Q: The target is a bacterial thioesterase domain-containing protein: MNSLKTERDYFKDSEYLLPIINAEATYIKPIKVADELTVNMSVTQLKDSSFELTYSFYKDNAILAKAKTVHVCVNKEKFEKTSIPEELNNHLIFHKNL
The starting binder is a nanobody: DVQLVESGGGLVHPGGSLRLSCAASGRTFSNYVVGWFRQAPGKDREFVAAIIWSEGYAYYADSVQGRFTISRDNDKNSVYLQMNSLKPEDTAVYYCAADERFSGAITPSSEDYWGRGTQVTVSS

The two are predicted to dock like this:
């Protein structure tokens, strides 16, 4: 997750955007403001122009919440769906296999 | 069927503001990406701003980032484009468009809906 966010900073001047077209969360147990959470992230779907990230939030080995986001790659000029750029796709493949 | 009606265009001096509206009739935007595009004389149509209706996330072309704000109103089934610090380069016909969950691009296709456009002119 953190490496993907860092490499999104690398793409700030790119010709692409990654709109989130779906986001869901399931709350299992209360999460408090000062809680220190462990977040496990995986790439759970990878398509030509879109990908899905799934998150699990833990405290002390107990799961507190799950979340899912779906991202679509679009070019900035026309806001058109486009293939995920090769460098990003390679990173997504790497994280999907974790 | 969805019909999109733009309004709010007009003539404004540089540095001025306008607010465009796009109202949908027939169906709701709940499953749509809704956006604004513009076309200046002699140029191709270009993306201006879009909002993911269900999530509320907004995205902007670099040329308007920080000057324009897209927003939605669920009750009125409407999308707005607040345009501030207008420049002569913003002169164009502005089109509202909707695409169901990126079934394609928000560019013209058989699955997309487009308004008829509203003229924005920024001139001294």
């Amino acid at each position: 997750m953190n490496s993907l966010k860092t490499e999104r900073d690398y793409f700030k001047d790119s010709e692409y955007l990654l709109p989130i077209i779906n986001a869901e969360a399931t709350y299992i147990k209360p999460i408090k403001v000062a809680d220190e959470l462990t977040v496990n992230m995986s790439v759970t779907q990878l398509k030509d122009s879109s990908f899905e990230l799934t998150y699990s939030f833990y405290k002390d080995n107990a799961i507190l919440a799950k979340a899912k986001t779906v991202h679509v790659c679009v070019n900035k000029e026309k806001f058109e769906k486009t293939s995920i750029p090769e460098e990003l796709n390679n990173h997504l493949i790497f994280h999907k296999n974790l | 069927d969805v019909q999109l009606v733009e309004s709010g265009g007009g003539l404004v001096h540089p540095g001025g503001s306008l607010r465009l509206s796009c109202a949908a009739s027939g169906r709701t935007f709940s499953n749509y990406v809704v956006g604004w595009f513009r076309q200046a004389p002699g140029k191709d149509r270009e993306f201006v701003a879009a909002i993911i209706w269900s999530e509320g996330y907004a995205y902007y072309a670099d040329s308007v980032q920080g000057r324009f704000t897209i927003s939605r109103d669920n009750d009125k089934n409407s999308v707005y484009l607040q345009m501030n610090s207008l420049k002569p380069e913003d002169t164009a016909v502005y089109y509202c468009a909707a695409d169901e969950r990126f079934s394609g691009a928000i560019t013209p296709s058989s699955e997309d809906y487009w308004g008829r456009g509203t003229q924005v002119t920024v001139s001294s």
Where is the site?

A: It spans the target's Leu17 to Ala23, Val70, Val72, Val74, and the loop from Lys76 to Lys81, where Phe79 sits among charged residues. Numbering is sequential along each chain, with no antibody scheme. All structures and binding changes here are computed, not measured in a laboratory.

Q: The starting nanobody has no reliable placement, so its contacts are unknown. With leucine in place of Ile106 and glycine in place of Thr107, both in CDR3, does it bind more tightly?

A: Yes, more tightly, by prediction, and this variant becomes the parent sequence for further swaps. Leu106 rests on target Phe79, and Gly107 hydrogen-bonds to target Lys78, backbone to backbone. Glycine may let the loops approach.

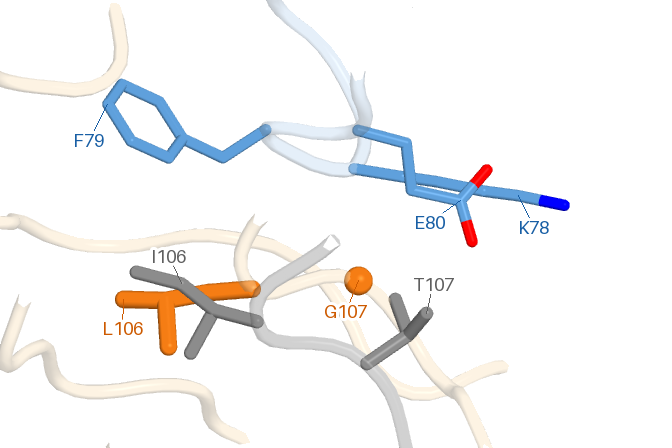
Leu106 and Gly107 with target Lys78, Phe79 and Glu80; old side chains are gray, new ones orange and target residues blue. These views use one predicted model apiece and draw its polar contacts as dashes; a bond that most other predictions lack is treated as absent in the text.

Q: In CDR3, Gly104 grazes target Lys81 and Ala105 meets target Glu80. True or false: asparagine in place of Gly104 and lysine in place of Ala105 would boost affinity.

A: False; predicted affinity drops sharply, and the placement becomes uncertain. This stretch may lack room for larger side chains.

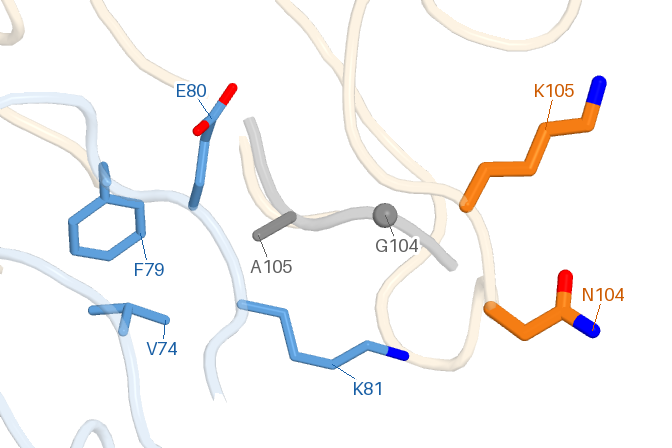
Asn104 and Lys105, overlaid on the parent pose, with target Glu80 and Lys81.

Q: In CDR2, Glu55 lies along target Ile21 to Ala23, hydrogen-bonding to Ala23's backbone. Tyr59 touches target Pro19 and Phe79 and hydrogen-bonds to Ile20's backbone. Would arginine in place of Glu55 and phenylalanine in place of Tyr59 make the binder better?

A: Probably not; it looks far worse, with no dependable binding mode. Phenylalanine lacks tyrosine's hydrogen-bonding hydroxyl, though the charge reversal at 55 could also matter.

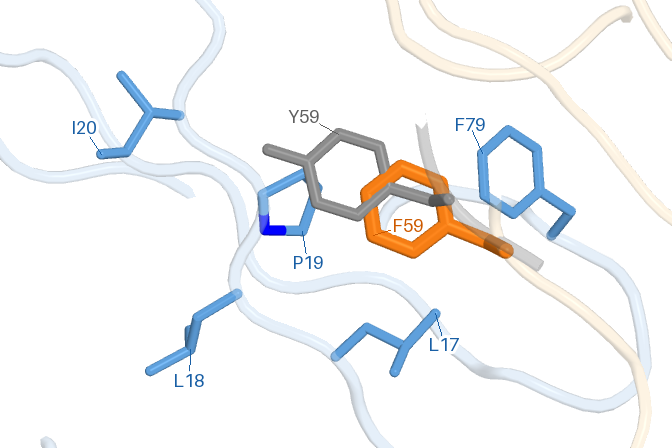
Phenylalanine at 59 with target Pro19, Ile20 and Phe79.

Q: Tell me whether alanine in place of Tyr59 and proline in place of Gly107 affect binding. The old residues bond to the target backbone at Ile20 and Lys78, respectively.

A: They seem to: predicted binding weakens, and no clear pose emerges. Alanine has no ring and proline no backbone NH, so both attachments may suffer.

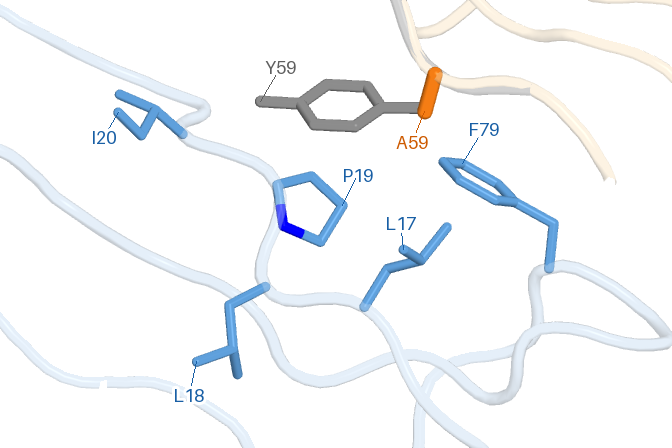
Alanine at 59, overlaid on the parent pose, with target Pro19, Ile20 and Phe79.

Q: At those same contacts, do valine in place of Tyr59 and aspartate in place of Gly107 make a weaker binder?

A: Yes, weaker in the prediction, and not reliably docked. Valine probably cannot match tyrosine's reach, and aspartate may restrict a loop that glycine leaves flexible.

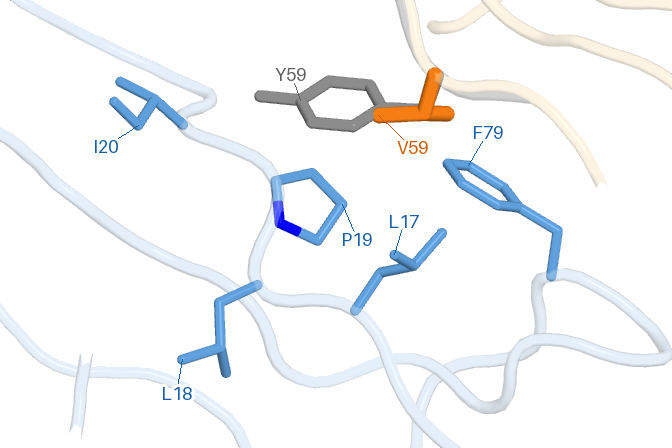
Valine at 59, overlaid on the parent pose, with target Pro19, Ile20 and Phe79.

Q: CDR3's Phe102 nestles among target Pro19, Ile21, Val72, Val74 and Phe79, its backbone bonding to Lys81. Pro108 touches target Lys78. Is binding tighter with tryptophan in place of Phe102 and histidine in place of Pro108?

A: No, it is predicted to be less tight, with no trustworthy pose. Tryptophan may overfill that hydrophobic patch, or losing proline may loosen the loop.

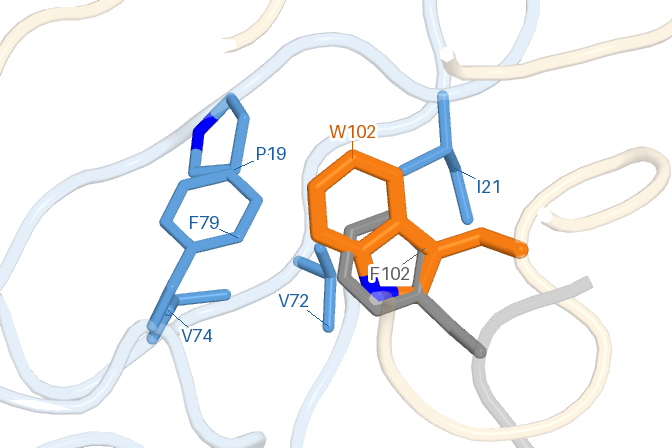
Tryptophan at 102 with target Pro19, Ile21, Val72, Val74 and Phe79.

Q: CDR2's Ala50 and Tyr59 both touch target Phe79. True or false: tryptophan in place of Ala50 and isoleucine in place of Tyr59 would boost affinity.

A: False; computed affinity goes down, and the contacts are unresolved. Tryptophan could crowd Phe79, while isoleucine's side chain cannot hydrogen-bond.

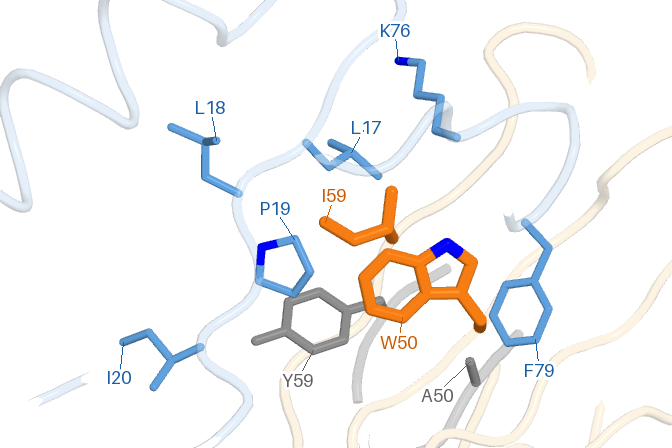
Trp50 and Ile59 with target Pro19, Ile20, Lys76 and Phe79.

Q: Would leucine in place of Glu55, along target Ile21 to Ala23, and tyrosine in place of Phe102, in the hydrophobic patch, make the binder better?

A: Probably, yes, and both join the parent sequence. Leu55 covers target Ile20 to Ala23, while Tyr102 has no lasting contact. Framework Asp62 now meets target Lys76, and Tyr59 leaves target Phe79. Leucine may suit the two isoleucines better than a charge does, but neither swap is tested alone.

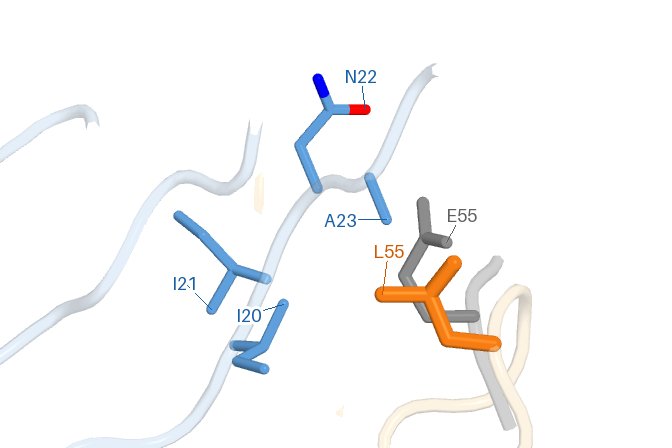
Leucine at 55 with target Ile20 to Ala23.

Q: CDR2's Tyr57 leans on target Ile20; CDR3's Asp99 has no consistent partner. Tell me whether asparagine in place of each affects binding.

A: It seems to: predicted binding improves, and both are kept. Asn57 hydrogen-bonds to target Ile20's backbone, and Tyr59 regains target Phe79. A small amide plausibly suits exposed backbone. Asn99 still lacks a steady contact, so any contribution is unexplained.

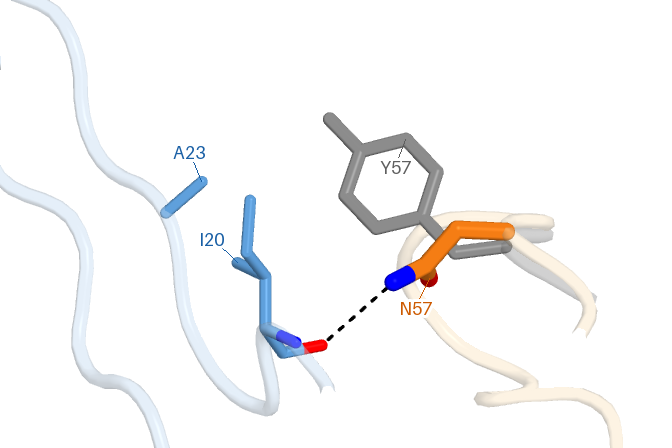
Asparagine at 57 with target Ile20 and Ala23.

Q: In CDR3, Ser103 brushes target Lys81, and Leu106 now shares a backbone hydrogen bond with target Phe79. Do valine in place of Ser103 and isoleucine in place of Leu106 weaken the binder?

A: No, predicted binding is about unchanged, so the parent sequence stays. Val103 skims target Ile21, Ile106 has no stable contact, and Pro108 loses its contact with target Glu80. Why those losses cost so little is unclear.

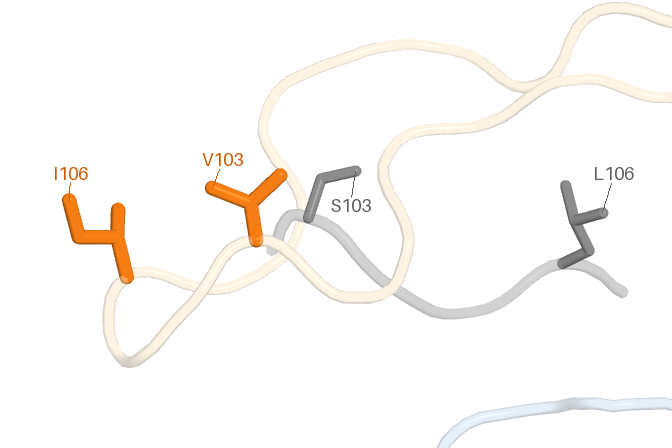
Val103 and Ile106, with the parent overlaid on the variant's pose.

Q: Leu55 covers target Ile20 to Ala23, and Leu106 bonds to target Phe79. With proline in place of Leu55 and asparagine in place of Leu106, does the variant bind more tightly than the parent sequence?

A: No, far less tightly, by prediction, and without a settled pose. Proline may distort CDR2, and both swaps give up hydrophobic surface.

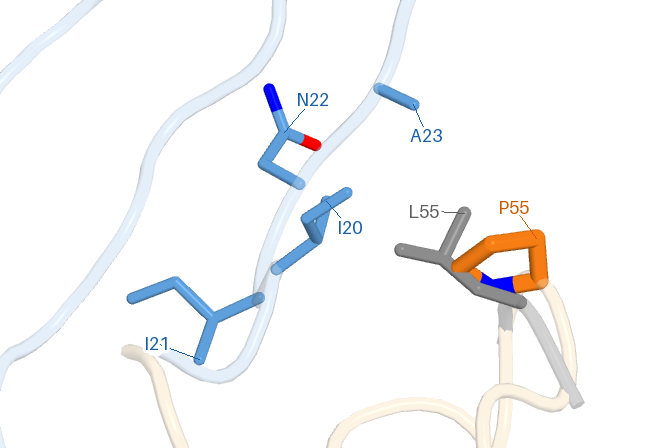
Proline at 55, overlaid on the parent pose, with target Ile20 to Ala23.

Q: Tyr102 now touches target Ile21 and Asn22, as Leu55 does, and hydrogen-bonds to Asn22. True or false: glutamate in place of Leu55 and phenylalanine in place of Tyr102 would boost affinity.

A: False; expected affinity falls steeply, and the docking is uncertain. This reversal suggests the earlier pair still matters, perhaps through leucine's packing, tyrosine's hydroxyl or both.

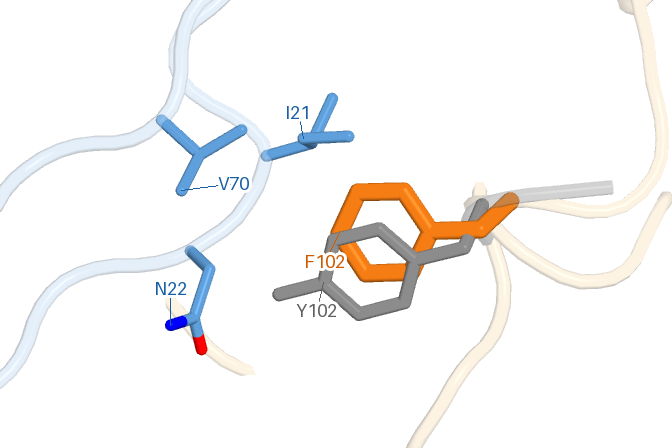
Phenylalanine at 102, overlaid on the parent pose, with target Ile21, Asn22 and Val70.

Q: Tyr59 contacts target Pro19, Ile20 and Phe79, while Ala105 sits against target Val74, Phe79 and Glu80. Would histidine in place of Tyr59 and glycine in place of Ala105 make the binder better?

A: Probably not; it looks far worse and cannot be placed with confidence. Histidine may fall short of Ile20's backbone, and glycine removes a packing methyl group.

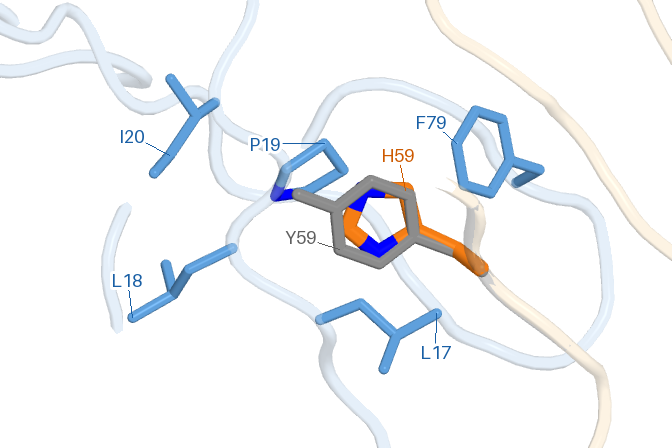
Histidine at 59, overlaid on the parent pose, with target Pro19, Ile20 and Phe79.

Q: CDR3's Arg101 and Leu106 bond to the target backbone at Ile21 and Phe79, respectively. Tell me whether serine in place of Arg101 and arginine in place of Leu106 affect binding.

A: They seem to: modelled binding weakens greatly. Ser101 holds no regular contact, and Arg106 only grazes target Lys81. Losing both bonds may be responsible, along with bringing two positive charges together.

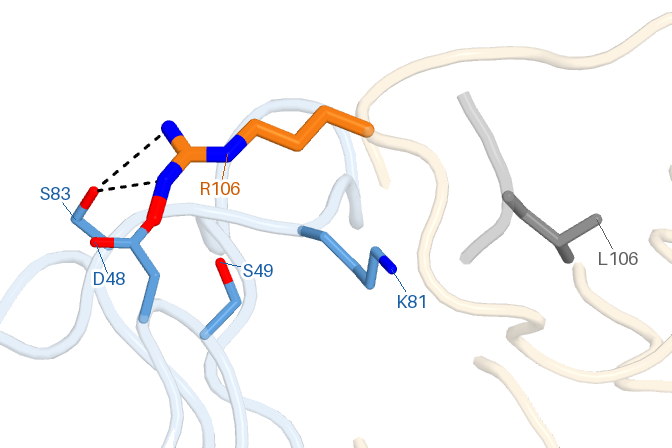
Arginine at 106 with target Asp48, Ser49, Lys81 and Ser83, the parent overlaid on the variant's pose.

Q: Asn57 and Tyr59 both hydrogen-bond to target Ile20's backbone. Do valine in place of Asn57 and leucine in place of Tyr59 make a weaker binder?

A: Yes, far weaker as computed, with no convincing pose. Neither new side chain can hydrogen-bond, which probably leaves that backbone without its partners.

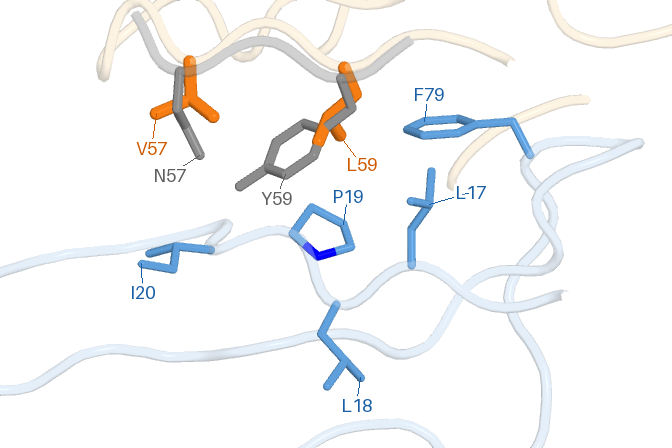
Val57 and Leu59 with target Pro19, Ile20 and Phe79.

Q: CDR1's Val33 lightly touches target Phe79, and Gly107 skims target Lys78 to Glu80. Is binding tighter with tryptophan in place of Val33 and tyrosine in place of Gly107?

A: No, it is expected to be less tight. Trp33 presses on target Phe79 and Tyr107 on target Lys81, but the pose shifts and Pro108 loses target Glu80. The added bulk may displace the binder.

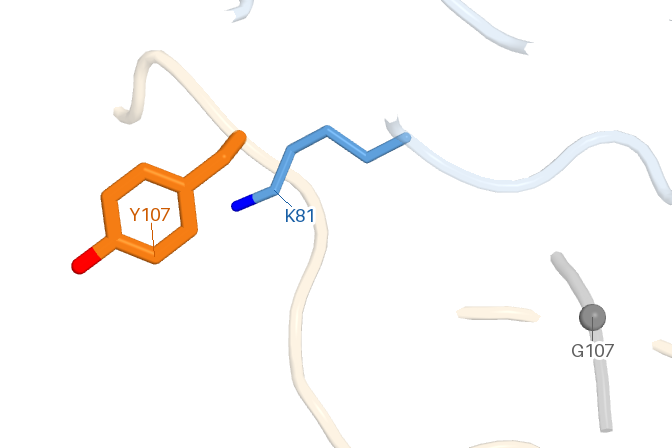
Tyrosine at 107 with target Lys81, the parent overlaid on the variant's pose.

Q: CDR2's Ile52 rests on target Ile21, and Leu106 bonds to target Phe79. True or false: tryptophan in place of Ile52 and aspartate in place of Leu106 would boost affinity.

A: False; predicted affinity drops a long way, leaving no reliable arrangement. Tryptophan may be too large, and aspartate may be costly to bury.

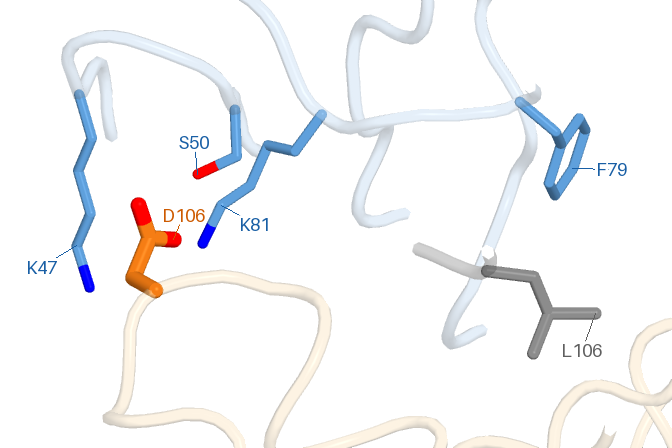
Aspartate at 106, overlaid on the parent pose, with target Lys47, Ser50, Phe79 and Lys81.

Q: Ile52 touches target Ile21, and Arg101 bonds to its backbone. Would valine in place of each make the binder better?

A: Probably, yes, and this becomes the parent sequence. Val52 still meets Ile21, while Val101 just brushes it. Val33 settles on target Phe79, and Leu106 reaches target Val72, its backbone bonding to Lys81. Tyr59 loses target Phe79, and Pro108 target Glu80. Smaller side chains may permit a closer fit that outweighs the losses.

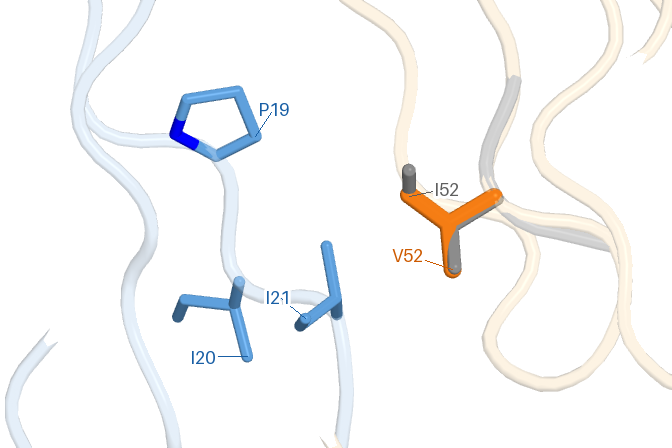
Valine at 52 with target Pro19, Ile20 and Ile21.

Q: CDR2's Ser54 grazes target Ile21, and Gly107 now grazes target Lys81. Tell me whether glycine in place of Ser54 and arginine in place of Gly107 affect binding.

A: They seem to: predicted binding weakens. Gly54 makes no persistent contact, and Arg107 scarcely reaches Lys81. Charge repulsion or a floppier CDR2 is possible, but such faint contacts explain little.

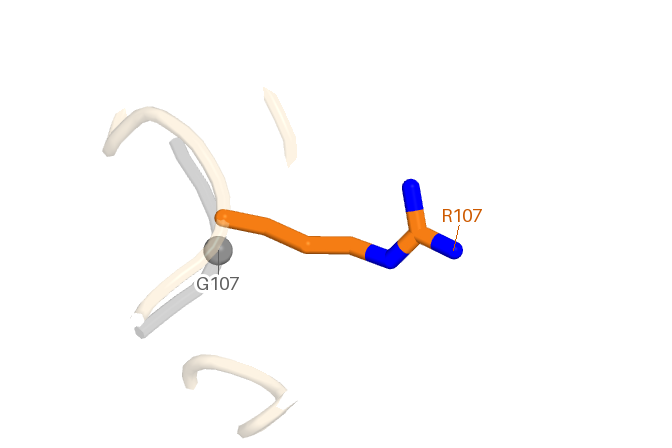
Arginine in place of the binder's Gly107.

Q: Which design is best overall?

A: The variant with Val52, Leu55, Asn57, Asn99, Val101, Tyr102, Leu106 and Gly107: DVQLVESGGGLVHPGGSLRLSCAASGRTFSNYVVGWFRQAPGKDREFVAAIVWSLGNAYYADSVQGRFTISRDNDKNSVYLQMNSLKPEDTAVYYCAANEVYSGALGPSSEDYWGRGTQVTVSS
It is predicted to bind far better than the start, with moderate confidence in its interface.

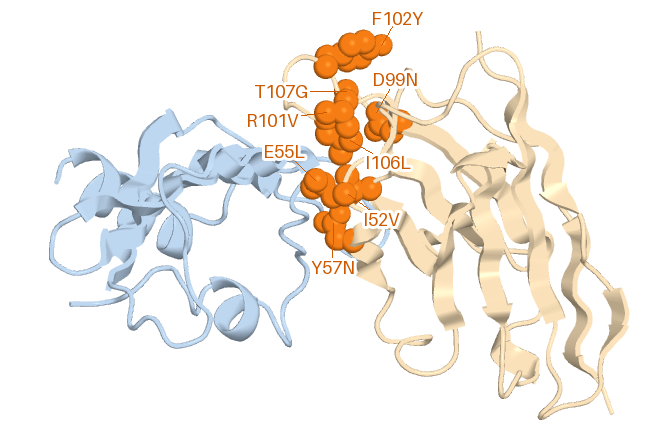
The final complex, with the target pale blue, the binder pale orange and changed side chains as orange spheres.

Q: What does this target want from a binder?

A: The predictions favor a grip on two regions. Along target Pro19 to Ala23, they favor aliphatic side chains at binder positions 52 and 55, with Asn57 and Tyr59 hydrogen-bonding to target Ile20's backbone.

At the target's charged loop, binder Val33, Ala50 and framework Phe37 and Phe47 surround Phe79 with nonpolar surface. Phe47 also touches target Lys78 and pairs backbones with Glu77. Binder Asp62 forms a salt bridge with target Lys76, Leu106 lies against target Val72 and Lys81, and Ser109 meets target Glu80.

The predictions favor keeping Tyr59 and Gly107, since every variant replacing either fares worse. They disfavor tryptophan at binder positions 33, 50, 52 and 102, and polar or charged residues at 106. Because all swaps come in pairs, each single-position preference remains an inference.